Side-chain swaps in a minibinder against Treponema YjcQ

The target was the YjcQ protein from Treponema, or possibly one domain of it. Its site was a strongly acidic stretch of strands and loops, interrupted by a neighbouring tyrosine and isoleucine. All structures and binding effects described here came from computation rather than measurement.

Target sequence: MKNTAKNTIVCYNANMTKAFKTIYTLLNRLEKGLDYEDFDAEKEISPKALKITENRWNAYIKMLNDAGYITGVRIDDYINGEIDIDISEISLTLQGLQYLAENTMMVRMWNAFKTVKEVKDTIVP

Starting binder, a helical design of 90 residues: SLAEILATQAEVNKHAALLAQVKRQQKQDDAKVIARLEAMGVRGGEMKKVAPKIMTEEEIARAAMYKEMRDYYRSKRDKYRRKLRRLLAQ

The two are predicted to dock like this:
């Protein structure tokens, strides 16, 4: 057996970091959008808005929907391989809000850690 | 006003219906491609992999046309839906 398992683990960790940040941004924008009657999902959470490929975006929407973190999405598959996702009625579920709250705490902890690390790197004993 | 609310609701309904019609038509066209794949012995799990390789130029062009139409009608439906929400919030 080659080093396939080790390479898979490295690839998985890199993807989790990118996916975590993008998913956090998506859910956070949905939560902030709760204050607005005219929330524009295409403007706020489209692939362009999140600066990711359409394929990655489709995967994230499917994952979030399957996990029950979002609702109100419609997904249509076509024989040419195209996936059409309609997010006009997208909303955050209670489960999604709980997930966002837990990850907001982790993001705050990470930012605080980065600040401490940057100070240590600047101040060399 | 009530008149503006009703007119805006009508625009939402119109574009939602047009969007649904395009989706239905594309599914009907897909059924024809699926029938061809079945006649060729292509298994159901492989159809999406094979279909782009056997689709005609006309079928490819129609799929692109359907995508443009879906994007347009969805954009219009959502524009009027947001306007309606603003009117109802007044």
């Amino acid at each position: 057996m080659k080093n396939t398992a080790k390479n898979t683990i490295v690839c998985y960790n890199a993807n989790m970091t990118k996916a975590f940040k993008t998913i956090y941004t998506l859910l956070n924008r949905l939560e902030k959008g709760l204050d607005y009657e005219d929330f524009d999902a295409e403007k706020e959470i489209s692939p362009k808005a999140l600066k990711i490929t359409e394929n990655r975006w489709n995967a994230y929407i499917k994952m979030l929907n399957d996990a029950g973190y979002i609702t109100g999405v419609r997904i249509d598959d076509y024989i040419n391989g195209e996936i059409d996702i309609d997010i006009s009625e997208i909303s955050l579920t209670l489960q999604g809000l709980q997930y966002l709250a837990e990850n907001t705490m982790m993001v705050r902890m990470w930012n605080a850690f980065k600040t401490v690390k940057e100070v240590k790197d600047t101040i060399v004993p | 006003s009530l008149a503006e609310i009703l007119a805006t609701q009508a625009e939402v309904n119109k574009h939602a219906a047009l969007l649904a019609q395009v989706k239905r038509q594309q599914k009907q066209d897909d059924a024809k491609v699926i029938a061809r794949l079945e006649a060729m012995g292509v298994r159901g799990g492989e159809m999406k992999k094979v279909a782009p390789k056997i689709m005609t130029e006309e079928e490819i062009a129609r799929a692109a046309m359907y995508k443009e139409m879906r994007d347009y009608y969805r954009s219009k439906r959502d524009k009027y839906r947001r306007k309606l929400r603003r009117l109802l919030a007044q």

At the start, the binder's first two helices gathered around target Y78 and I79, with lysines reaching target D76 and D77. Helix 3 laid a row of arginines along target E82, D84, D86, E89 and the loop from E37 to D40. Each candidate was built on the running best, initially this design, and compared with it.

Introducing V33A, K48R and R70K gave much looser predicted binding. Binder V33 had rested on target I79, K48 had paired with target D77, and R70 had formed salt bridges to target E82 and D84. Although every charge was preserved, the candidate could not be placed reliably on the target, so no single swap could be blamed.

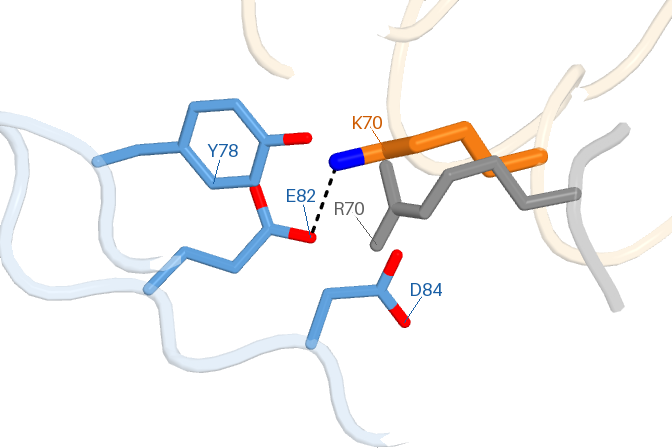
R70K beside target Y78, E82 and D84, with the old side chain gray, the new one orange and target residues blue. Each close-up shows one of several predicted models, with close polar atoms joined by dashes; only those that persist from model to model count as bonds in the text.

The P52K and I60V swaps compromised predicted affinity. In helix 2, the lysine only grazed target N80 and G81, much as the proline had grazed N80, while position 60 in helix 3 made no lasting contact either way. Binder R74, R82 and R86 lost some packing, but the contacts at the swapped positions did not explain the decline.

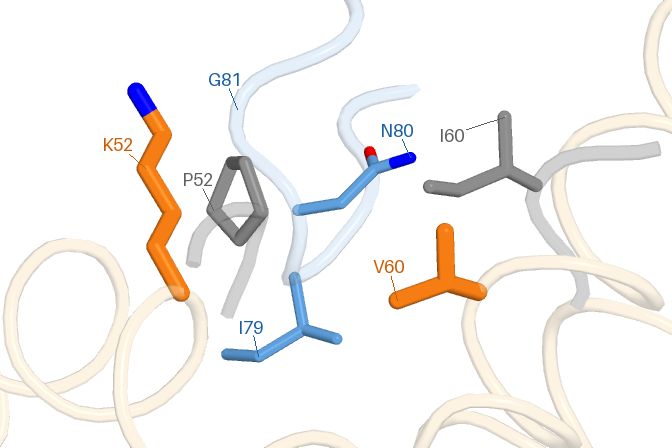
P52K and I60V, with target I79, N80 and G81.

After D30Y, V33D and R70Y, the binder was predicted to hold the target far more loosely than the running best did. In helix 1, D30 had lain against target Y78 and I79 and hydrogen-bonded to the I79 backbone. No dependable arrangement emerged. Plausibly, an aspartate at 33 suited the nonpolar isoleucine poorly, and a neutral tyrosine could not replace the salt bridges of R70.

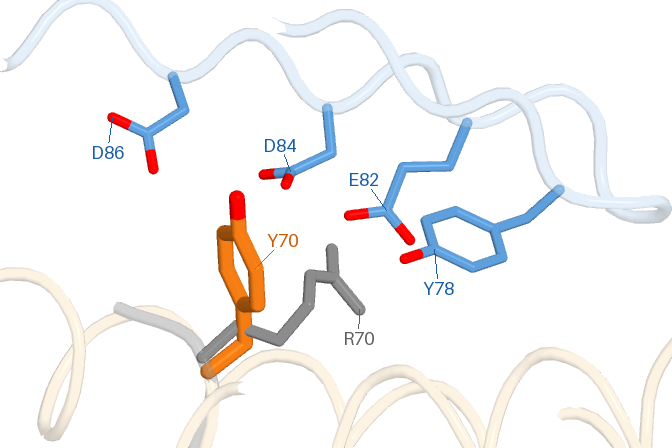
R70Y, laid onto the earlier design's pose, with target Y78, E82, D84 and D86.

With L19K and R77V introduced, modelled binding was much looser. L19 in helix 1 had only brushed target D86, whereas R77 in helix 3 had formed a salt bridge to it and a hydrogen bond to target S88. Valine can make neither, a likely cost, although the new complex was too uncertain to interpret.

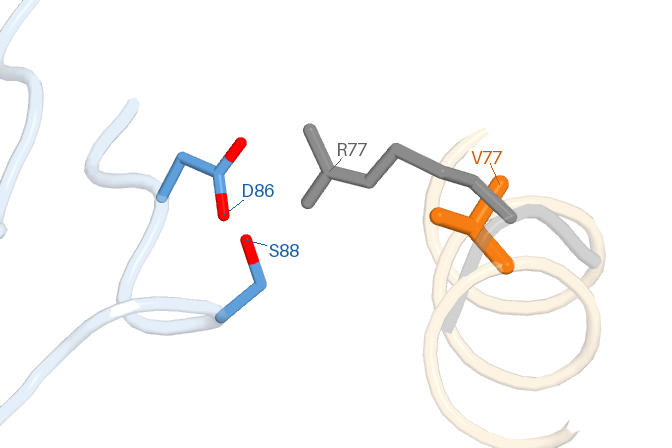
R77V, with target D86 and S88.

The R70M and D78Y pair lowered computed affinity. Methionine kept only a faint touch on target Y78 and D84, giving up the arginine's salt bridges. Further along helix 3, the tyrosine removed a negative charge near target D86, packed against target D40 and E42, and hydrogen-bonded to D40. These gains apparently fell short of the losses.

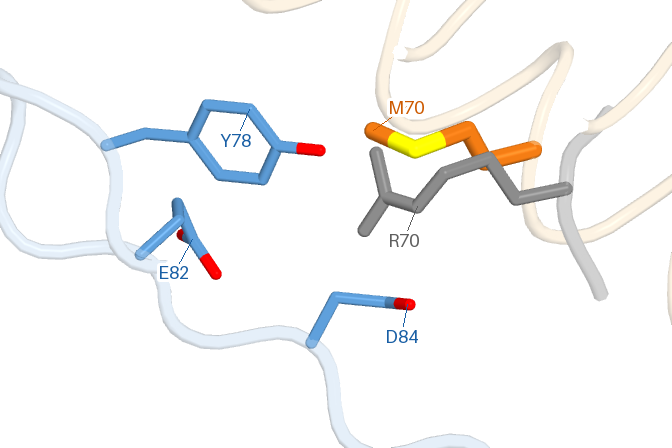
R70M, with target Y78, E82 and D84.

After D30S, R70L and R77Q, the modelled hold on the target was far looser than that of the running best. The swaps shortened the side chain lying on target Y78 and I79 and removed arginines that had paired with target E82, D84 and D86. No trustworthy placement resulted, consistent with a need for positive charge opposite that strand.

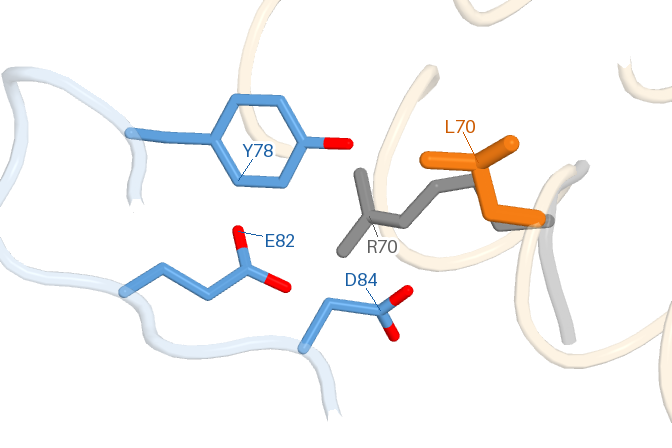
R70L, laid onto the earlier design's pose, with target Y78, E82 and D84.

Introducing D71K alone gave tighter predicted binding. The aspartate, in helix 3, had sat close to the like charge of target D84, while the lysine made no persistent target contact. The benefit therefore probably came from relieving repulsion and making the binder more positive near an acidic surface. D71K was carried forward.

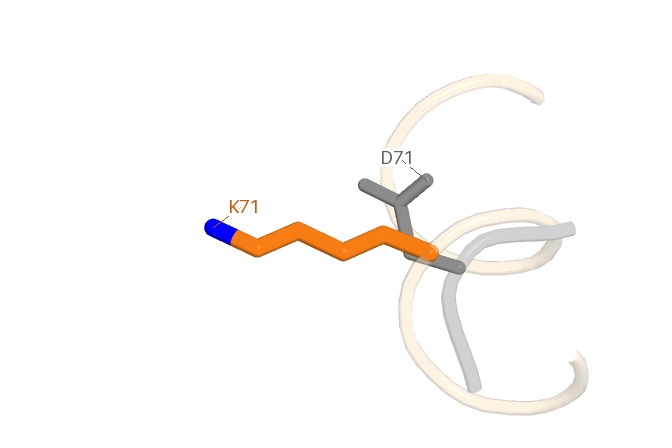
D71K, with no target residue close enough to be drawn.

The D30V, M55T and R70W swaps reduced expected affinity. Binder D30 had engaged target Y78 and I79, M55 in a loop had leaned on target N80, and R70 had bridged to the acidic strand. None of the replacements stayed in contact, and the binder adopted a different pose, suggesting that the original residues together helped to position it.

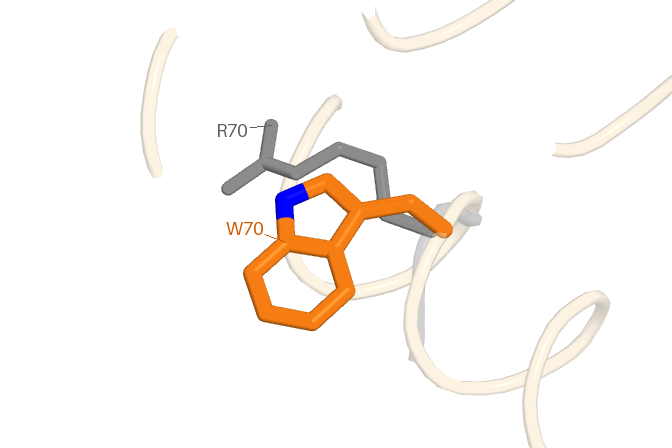
R70W, with the old binder laid onto the new pose and no target residue near enough to draw.

After M47R, D78F and R82F, the binder was expected to grip far more loosely than the running best. Position 47 in helix 2 skimmed target I79 before and after. Binder F78 settled against target D40 and F82 against target D38 and F39, but the salt bridge from R82 to D40 disappeared, and binder R85 and R86 lost packing on that loop. Aromatic contact seemed a poor substitute for charge pairing there.

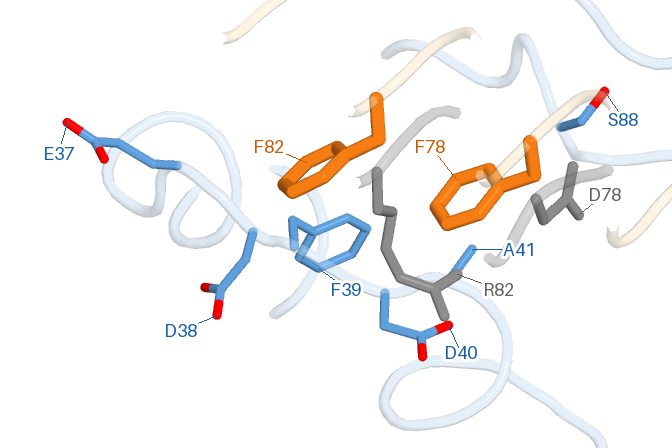
R82F and D78F, with target E37, D38, F39, D40, A41 and S88.

Bringing in R74Y and R77M produced much looser computed binding. Binder R74, in helix 3, had formed salt bridges to target D84 and D86. The tyrosine lay against these residues and hydrogen-bonded to D84 but offered no opposite charge, while the methionine lost hold of target D86 and S88.

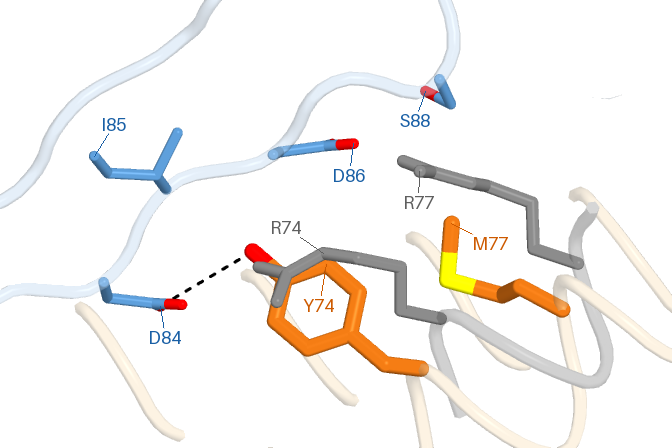
R74Y and R77M, with target D84, I85, D86 and S88.

The R70L and R81N swaps weakened predicted affinity. Leucine scarcely reached target D84, and the asparagine, also in helix 3, dropped the arginine's hydrogen bond to target S88. Binder K27 also lost its hydrogen bond to the backbone of target D77, so the disturbance appeared to extend to helix 1.

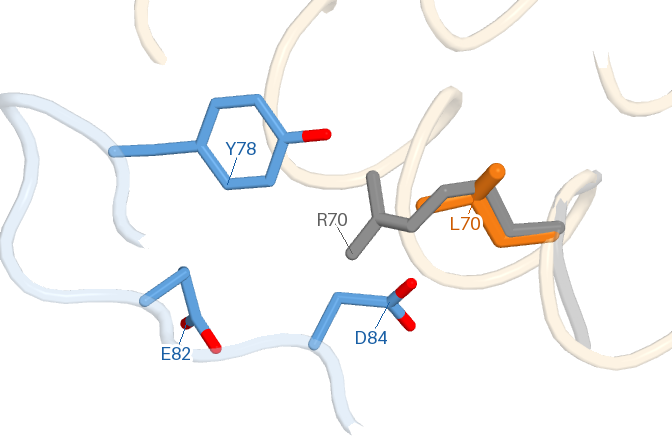
R70L, with target Y78, E82 and D84.

After Q26K and K27R, the binder was predicted to hold on more tightly than the running best. Both helix 1 positions stayed against target Y78. K26 added a hydrogen bond to target N80, while R27 kept the bond to the target D77 backbone and added a salt bridge to target D76. Arginine's broad charged tip can serve several partners at once, which may have helped. Both swaps were carried forward alongside D71K.

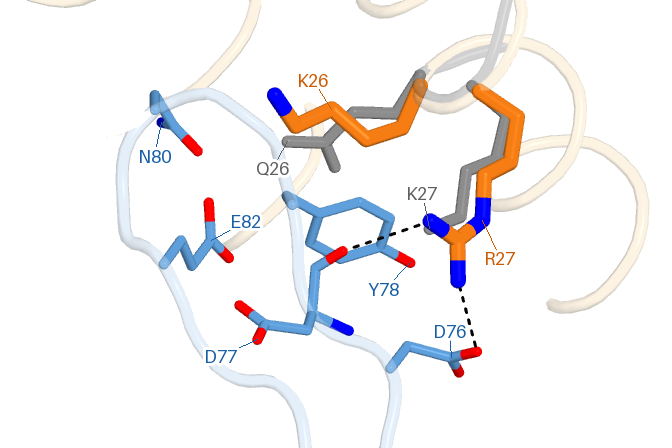
K27R and Q26K, with target D76, D77, Y78, N80 and E82.

Introducing R74S and R86N led to much looser modelled binding. Binder R74 had paired with target D84 and D86, and R86, near the end of helix 3, with target D38. Neither short, neutral replacement maintained contact, suggesting that polarity without reach or charge was insufficient.

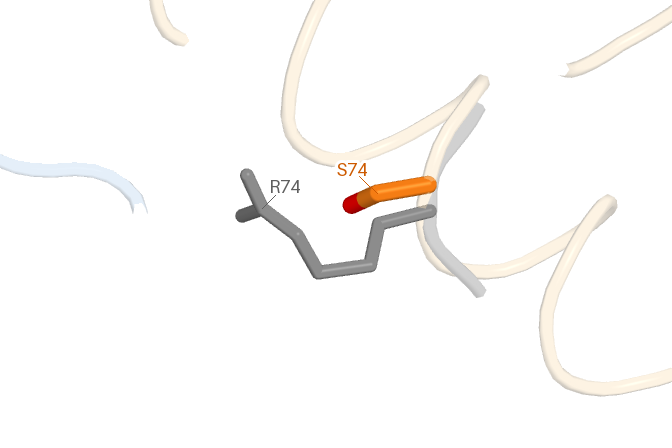
R74S, with the old binder laid onto the new pose and no target residue near enough to draw.

The R27K and R77K swaps diminished computed affinity. K77 reproduced the arginine's bonds to target D86 and S88. K27 remained on target Y78 but lost its links to target D76 and D77, and binder K26 lost its hydrogen bond to target N80. With charge unchanged, the contacts pointed toward side-chain shape at 27, though neither swap was tested alone.

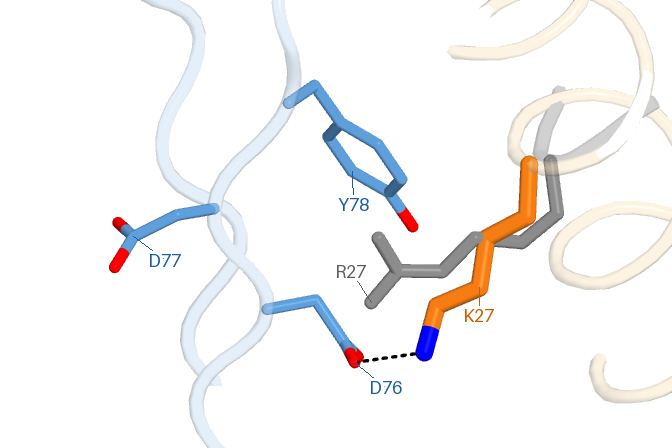
R27K, with target D76, D77 and Y78.

After M69E, D78N and R81Q, all in helix 3, the computed hold was tighter than that of the running best. Position 69 had no regular target contact in either form, and Q81 gave up the arginine's bonds to target S88 and E89. N78 only brushed target S88 but removed a like charge near target D86. That relief was the likeliest benefit; the earlier D78Y and D78F had also removed the charge, but alongside loss of R70 or R82. All three swaps were carried forward.

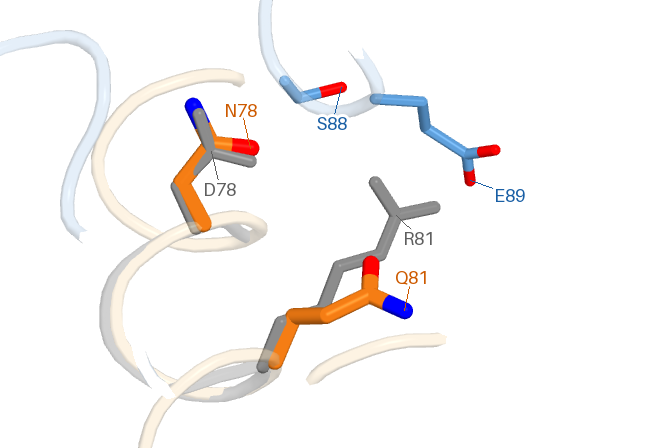
R81Q and D78N, with target S88 and E89.

With R27K and R74Y introduced, predicted binding was looser. K27 retained contact with target Y78 and the D77 backbone but lost the salt bridge to target D76. Binder Y74 merely rested against target D84 and D86. At both positions, packing survived while charge pairing was lost, which probably accounted for the decline.

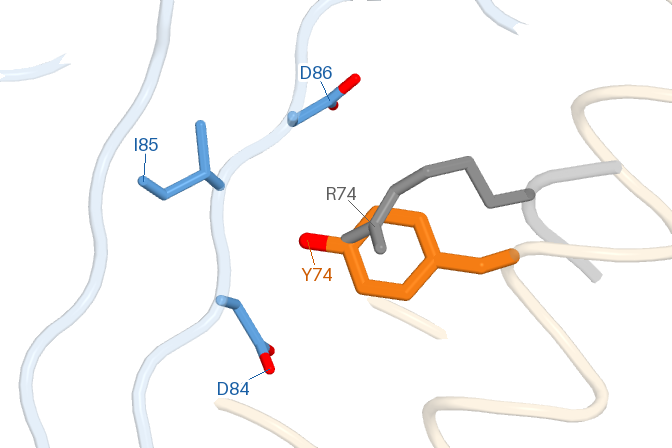
R74Y, with target D84, I85 and D86.

The best design overall combined Q26K, K27R, M69E, D71K, D78N and R81Q. It was predicted to bind far better than the start, with a confidently modelled interface.

Final sequence: SLAEILATQAEVNKHAALLAQVKRQKRQDDAKVIARLEAMGVRGGEMKKVAPKIMTEEEIARAAMYKEERKYYRSKRNKYQRKLRRLLAQ

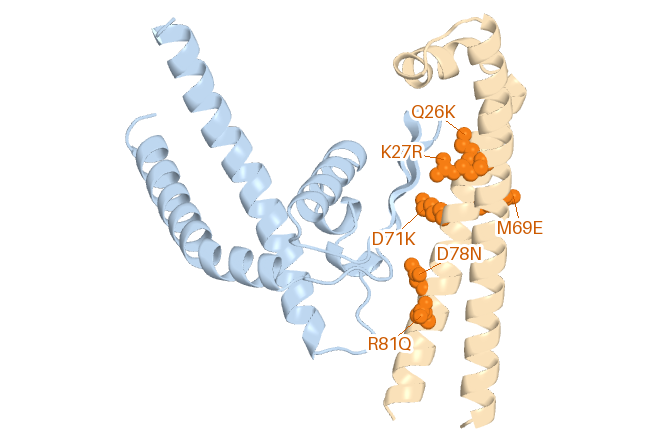
The whole final complex, with the target pale blue, the binder pale orange and side chains that differ from the start as orange spheres.

The predictions favored a binder that met this acidic site with long, positive side chains. In helix 3, that meant arginines at 70, 74 and 77 opposite target E82, D84 and D86, and at 82 and 86 opposite target D40 and D38, whereas R81 could be spared. Around target Y78, they favored binder K26 and R27, reaching target N80 and D76. The best design also retained D30 for its backbone hydrogen bond, K48 for target D77, and nonpolar V33, I34, M47 and A51 around target I79.

The predictions disfavored aspartate at binder position 71 and probably at 78, where lysine and asparagine, respectively, served without firm contacts. They also went against every candidate that traded arginine at 70, 74, 77, 82 or 86 for an aromatic, aliphatic or neutral polar residue, or even for lysine where that was tried. Because only D71K was tested alone, the other preferences remained inferences from combined swaps and modelled contacts.